The target is an AsnC family protein from Rhodobacterales, possibly a single domain of it.

Target sequence: MTCVFIQIRCAPGKTYQVADALSLKEVHSEMYSTSGDFDLLLKIYVPEGKDVGRYINELIGPIEGIQRTLTTLTFSAF

Starting nanobody, numbered sequentially along the chain: EVQLVESGGGLVQPGGSLRLSCTASGMTSDTFDMGWYRQAPGNQRELAATIYNDGDTDYADSVKGRFTISRDKNTVYLQMNSLKPEDTAVYYCHLDLLIRPYEYETYWGQGTQVTVSS

Folding the sequences together gives this model.
Amino acid sequence: MTCVFIQIRCAPGKTYQVADALSLKEVHSEMYSTSGDFDLLLKIYVPEGKDVGRYINELIGPIEGIQRTLTTLTFSAF
Amino acid sequence: EVQLVESGGGLVQPGGSLRLSCTASGMTSDTFDMGWYRQAPGNQRELAATIYNDGDTDYADSVKGRFTISRDKNTVYLQMNSLKPEDTAVYYCHLDLLIRPYEYETYWGQGTQVTVSS
Repeated sequence: MTCVFIQIRCAPGKTYQVADALSLKEVHSEMYSTSGDFDLLLKIYVPEGKDVGRYINELIGPIEGIQRTLTTLTFSAF
Repeated sequence: EVQLVESGGGLVQPGGSLRLSCTASGMTSDTFDMGWYRQAPGNQRELAATIYNDGDTDYADSVKGRFTISRDKNTVYLQMNSLKPEDTAVYYCHLDLLIRPYEYETYWGQGTQVTVSS
């Protein structure tokens, strides 16, 4: 399992709708609303052997209200 | 600003064919994936087909062998053959624009209705 963080900017007024849709996927370990250029921060685990970019696209691609995503890969936990 | 203009939807009999097209303009980079999602009444939006910037493709299991996605620069096409009533949905053009490594902007078309009915 590879740990990945995703920051999501939502369309105006859509943050709760997007958060609800993500919660129904039941794949995140943590999710927070955030200040700044993004509205949500997700922590997820990507199965070994999966292409990270495609895994994330399959997870969030169907969700309406997402305008921008920024994915942060991790390599080691301390 | 990125704009997506869709066309090609309509009413067709089971077993028939339709070809959807979507033309994108206003992108700030040359690197983007395009595709089609569909949404039937009462259902969540689901992937139908994607064509990546490198030309690789991906299809939902329910349309494999019947739908073919192709791309000519900023225009994506979806050839839909052997259409079934289950394919009835609004089809949305989708574009993921690469802004910087690991950072994407997502754009949607307004949708075009496909209805498969006898």

All structures and binding effects described here are computed, not measured.

The first step combines Asp56Gln in the binder's CDR2 with Ile99Glu, Tyr102Met and Glu103Asn in CDR3, and is predicted to weaken binding. Two salt bridges disappear, from binder Asp56 to target Arg54 and from binder Glu103 to target Arg68. The nanobody adopts a different pose, with Met102 hydrogen-bonding to the backbone of target Leu73 where Tyr102 paired with Thr71. Losing acidic partners for both arginines is a plausible cost. The starting design remains the parent, the best design so far.

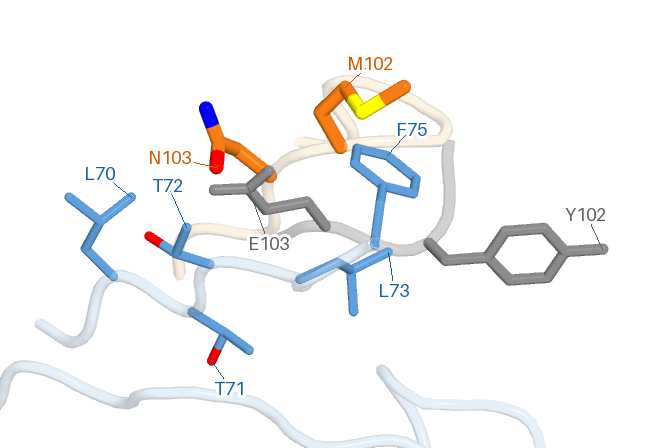
Tyr102Met and Glu103Asn near target Leu70, Thr71, Leu73 and Phe75, with the old binder laid onto the new pose (old side chains gray, new ones orange, target residues blue). These views use one predicted model apiece and draw its polar contacts as dashes; the description keeps to bonds found in a majority of the models.

With His94Tyr, Tyr102Asp, Glu105Asn and Thr106Lys, all in CDR3, predicted affinity falls sharply. In the parent, Tyr102 rests against target Thr71 and Leu73, and Glu105 forms salt bridges with target Arg9 and Arg68. The variant cannot be placed reliably, so its contacts are unknown, but removing a ring and that acid while adding a lysine may suit this surface poorly. The swaps are discarded.

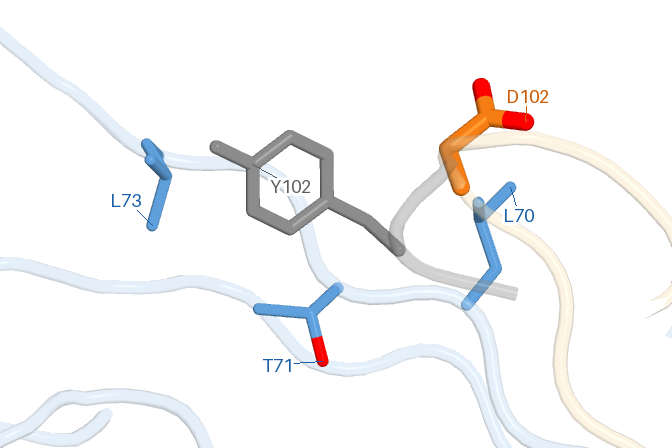
Tyr102Asp beside target Leu70, Thr71 and Leu73, with the variant laid onto the parent's pose.

Asp96Gln, in CDR3, leaves predicted binding about the same. Both side chains only graze target Asn57, so the longer, neutral amide finds no new interaction. The parent is retained.

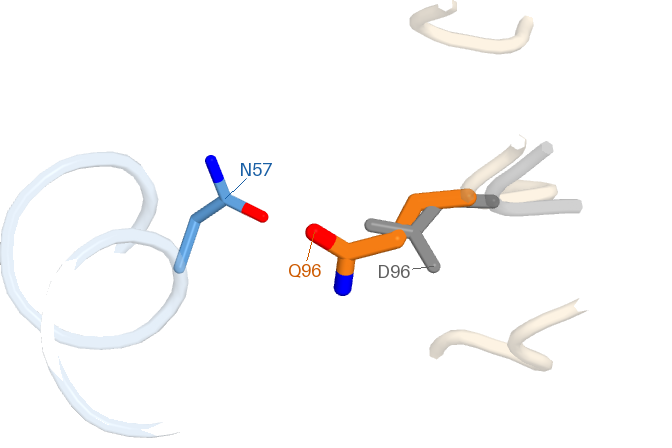
Asp96Gln beside target Asn57.

Tyr104His, also in CDR3, is computed to be favorable. Either residue makes a main-chain hydrogen bond with Thr69 on a target strand. Elsewhere, binder Ile99 settles against target Arg68, while binder Glu105 loses its salt bridge to target Arg9. These changes do not clearly explain the gain. The His104 variant becomes the parent.

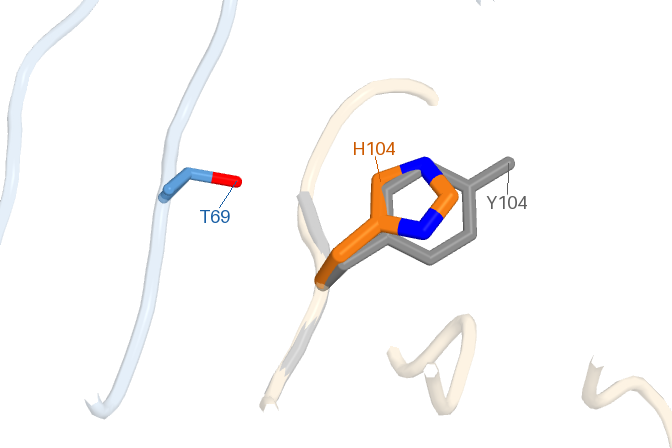
Tyr104His beside target Thr69.

The next step joins Thr28Lys and Ser29Tyr in CDR1 with Asp96Asn and Thr106Phe in CDR3, and is predicted to strengthen binding. Phe106 keeps the threonine's backbone bond to target Gln67 and adds packing against Ile60, Ile66, Arg68 and Thr69, where a target helix meets a strand. Asn96 hydrogen-bonds to target Asn57, which the aspartate only brushed. Neither CDR1 position has a lasting contact. Covering the two isoleucines with a nonpolar ring is an attractive explanation, although no swap is isolated. All four are carried forward.

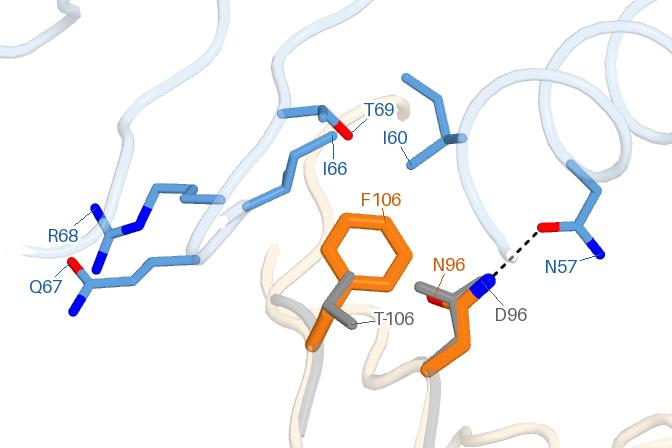
Thr106Phe and Asp96Asn with target Asn57, Ile60, Ile66, Gln67, Arg68 and Thr69.

A variant carrying Tyr52Glu in CDR2 and His94Glu, Pro101Tyr and Tyr102Met in CDR3 comes out behind in the prediction. Glu52 gives up the tyrosine's packing on target Arg54, and Met102 holds target Thr71 but no longer covers Leu73. Glu94 finds no partner, and Tyr101 makes only glancing contact. Binder Glu105 regains target Arg9, but the Asp56 salt bridge and Asn96 hydrogen bond are lost. Reduced aromatic packing may contribute, and the parent stands.

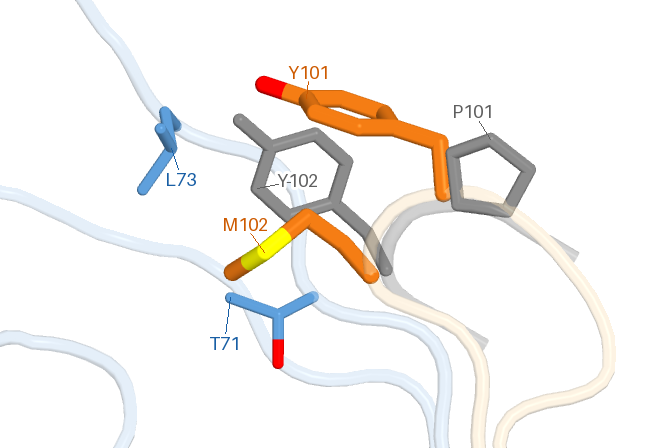
Tyr102Met and Pro101Tyr near target Thr71 and Leu73.

Tyr29Ser and Phe32Tyr in CDR1, together with His104Tyr and Phe106His in CDR3, are computed to be unfavorable. The CDR1 positions stay clear of the target, and both CDR3 backbone bonds survive. His106 retains the phenylalanine's neighbors and adds a hydrogen bond to target Thr69. A polar ring may suit the isoleucines less well, but this step also reverses the favorable swap at 104, which could itself explain the decline. None of it is kept.

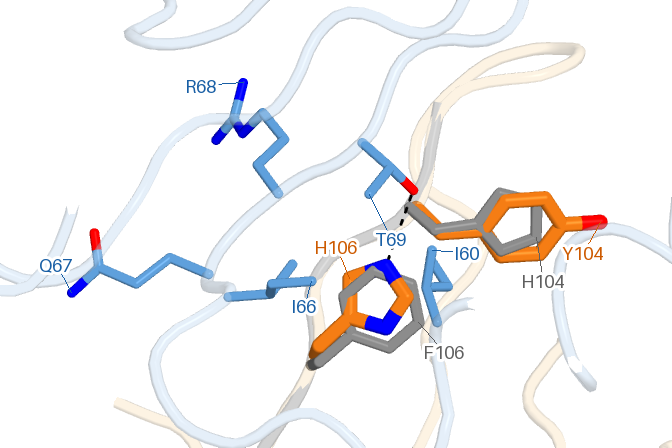
Phe106His and His104Tyr with target Ile60, Ile66, Gln67, Arg68 and Thr69.

When CDR3 receives His94Asn, His104Gly, Glu105Thr and Phe106Met, the nanobody is predicted to bind far worse. The pose shifts and the backbone pairing slips along the target strand: position 104 moves from Thr69 to Thr71, and 106 from Gln67 to Thr69. Met106 leaves the isoleucines for target Asn57, Thr105 cannot form a salt bridge with target Arg68, and binder Arg45 loses its bridge to target Glu64. A flexible glycine and the missing ring may together loosen the loop's alignment. The parent is unchanged.

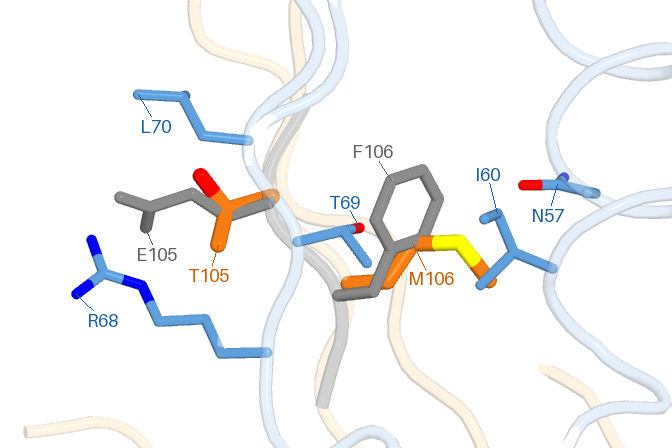
Phe106Met and Glu105Thr near target Asn57, Ile60, Arg68, Thr69 and Leu70, with the old binder laid onto the new pose.

Phe32Tyr alone makes no appreciable difference to predicted affinity. Neither ring contacts the target consistently in this parent, so the added hydroxyl has no evident role and is not adopted.

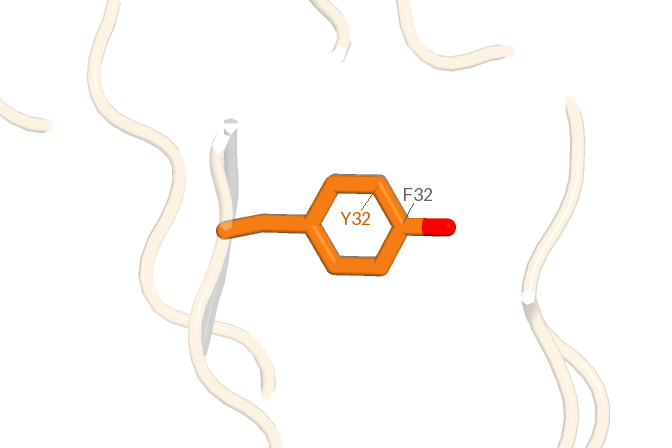
Phe32Tyr, with no target residue close enough to be drawn.

Shortening a CDR3 side chain with Ile99Val is computed to be neutral. Valine loses the isoleucine's contact with target Arg68, and binder Glu103 also stops packing there, which suggests that this packing contributes little. The parent keeps Ile99.

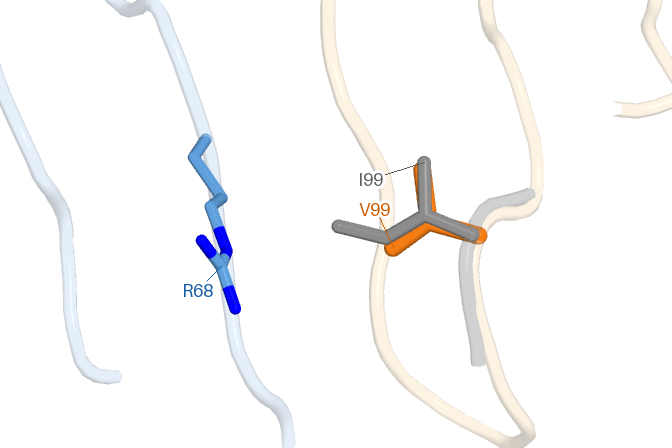
Ile99Val near target Arg68.

The CDR3 swaps Asn96Gln, Pro101Leu, Tyr102Val and Glu105Pro are predicted to weaken binding greatly. No dependable pose emerges. The residues replaced had supplied a hydrogen bond to target Asn57, packing on Thr71 and Leu73, and a salt bridge to Arg68. Proline also lacks a backbone NH and restricts the chain, so at 105 it may disturb the pairing on either side. The variant is dropped.

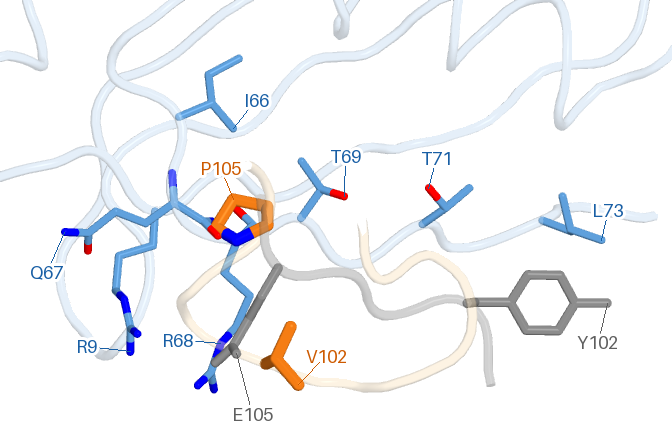
Tyr102Val and Glu105Pro along target Gln67, Arg68, Thr69, Thr71 and Leu73, with the variant laid onto the parent's pose.

Predicted affinity falls with Asp56Glu in CDR2 plus Asn96Val, Ile99Ser and Glu105Asp in CDR3. Both exchanged acids keep their salt bridges, to target Arg54 and Arg68 respectively. Val96, however, cannot hydrogen-bond to target Asn57 through its side chain, and Ser99 loses touch with Arg68. New contacts appear, including one from binder His104 to Asn57, so the cause is uncertain. The parent stays in place.

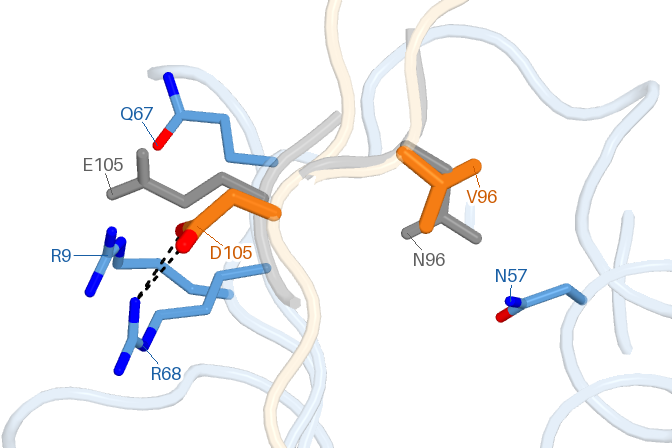
Glu105Asp and Asn96Val near target Arg9, Asn57, Gln67 and Arg68.

Asp30Pro in CDR1 comes out level with the parent in the prediction. Neither residue engages the target, and binder Ile99 loses its packing on target Arg68, again without apparent cost. The proline is not retained.

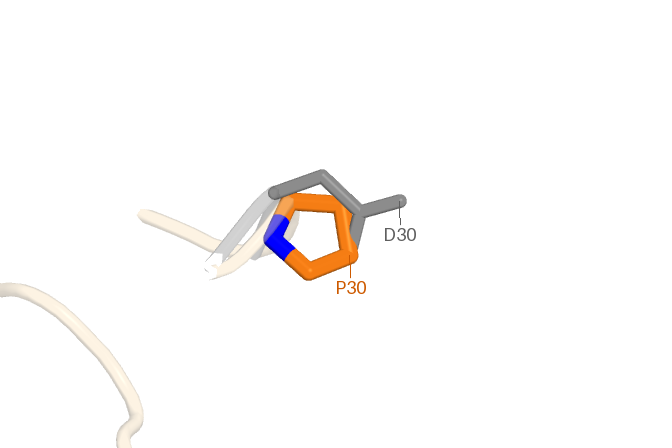
Asp30Pro, with no target residue near enough to be drawn.

With Asp33Ala, also in CDR1, the design is predicted to bind better. Position 33 only skims target Asn57 before and after, but its neighbors gain contacts: binder Phe32 packs against target Gly53 and Arg54, and binder Tyr52 hydrogen-bonds to Asn57. Binder Glu105 gives up its packing on target Arg68. Removing a carboxylate with no charged partner may let these loops settle more closely onto the helix. This variant becomes the parent.

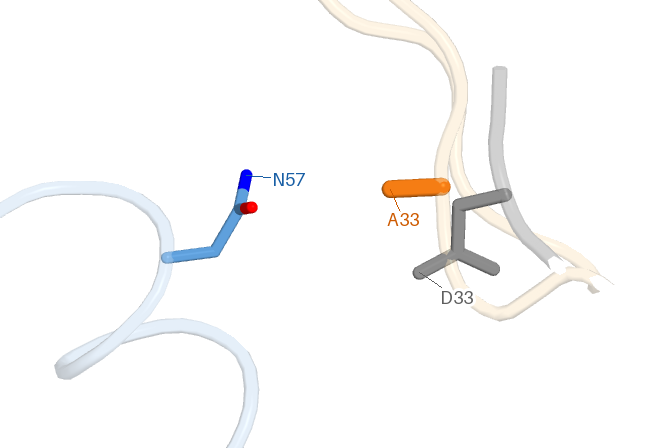
Asp33Ala beside target Asn57.

Combining Tyr52Thr in CDR2 with Asn96Ser, Ile99Tyr and Tyr102Phe in CDR3 is computed to be strongly unfavorable. The shorter Thr52 and Ser96 lose both hydrogen bonds to target Asn57, and the packing of binder positions 32 and 52 on the helix disappears. Binder Asp54 loses a salt bridge to target Arg54, though binder Asp58 gains one. Phe102 preserves the tyrosine's contacts and Tyr99 adds a hydrogen bond to target Arg68, so the damage probably lies at the helix. The swaps are set aside.

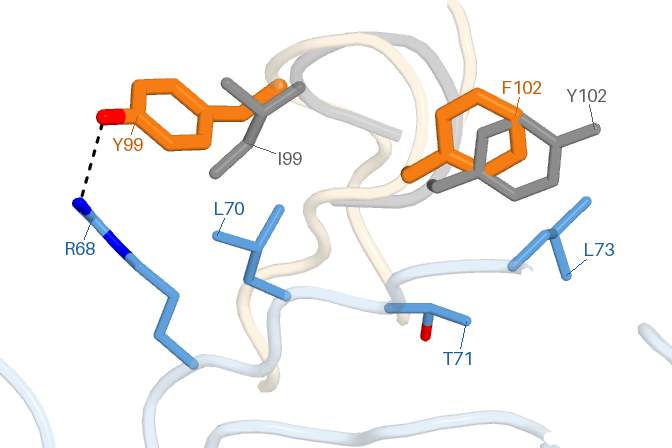
Tyr102Phe and Ile99Tyr with target Arg68, Leu70, Thr71 and Leu73.

Phe106Trp leaves predicted affinity essentially unchanged. The larger ring keeps the phenylalanine's contacts, reaches target Ile56 and Asn57, and hydrogen-bonds to Thr69, while binder His94 gains a bond to the backbone of target Gly61. The site appears to have room for tryptophan, but the extra contacts bring no computed benefit, and Phe106 stays.

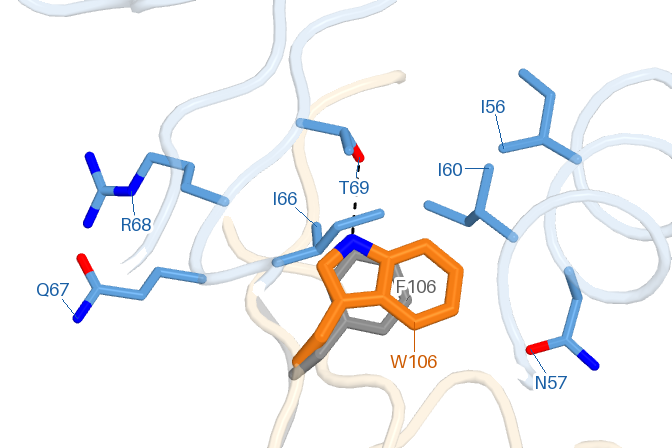
Phe106Trp with target Ile56, Asn57, Ile60, Ile66, Gln67, Arg68 and Thr69.

The best design overall carries Thr28Lys, Ser29Tyr, Asp33Ala, Asp96Asn, Tyr104His and Thr106Phe. It is predicted to bind far better than the starting nanobody, with a confidently modelled interface.

Final sequence: EVQLVESGGGLVQPGGSLRLSCTASGMKYDTFAMGWYRQAPGNQRELAATIYNDGDTDYADSVKGRFTISRDKNTVYLQMNSLKPEDTAVYYCHLNLLIRPYEHEFYWGQGTQVTVSS

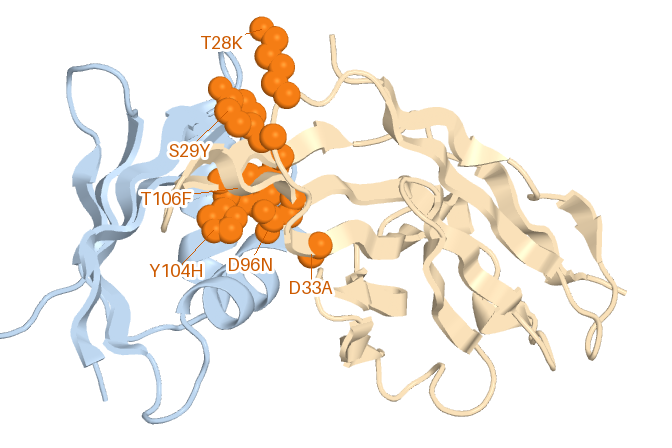
The final complex, with the target pale blue, the binder pale orange and side chains that differ from the start as orange spheres.

The predictions favor a CDR3 that lies along the target strand, with the backbones of binder positions 102, 104 and 106 bonded to Thr71, Thr69 and Gln67. They prefer histidine to tyrosine at 104, and accept phenylalanine or tryptophan at 106 over target Ile60 and Ile66. The best design also keeps Tyr102 on target Leu73 and acids at 103 and 105 near target Arg68.

At the helix, the favored binder has a small, uncharged alanine at 33, aromatic rings at 32 and 52 against target Arg54, and aspartates at 54 and 56 to pair with that arginine's charge. Binder Tyr52 and Asn96 supply hydrogen bonds to target Asn57. From the framework, Tyr37 and Trp108 cover target Gly61, and Arg45 pairs with target Glu64.

The predictions argue against stripping the acids that face the arginines, shortening the partners of Asn57, replacing the rings at 102 and 106 with nonaromatic side chains, or putting glycine or proline into the paired stretch of CDR3. These cautions come from combined swaps, so the cost of each alone remains uncertain.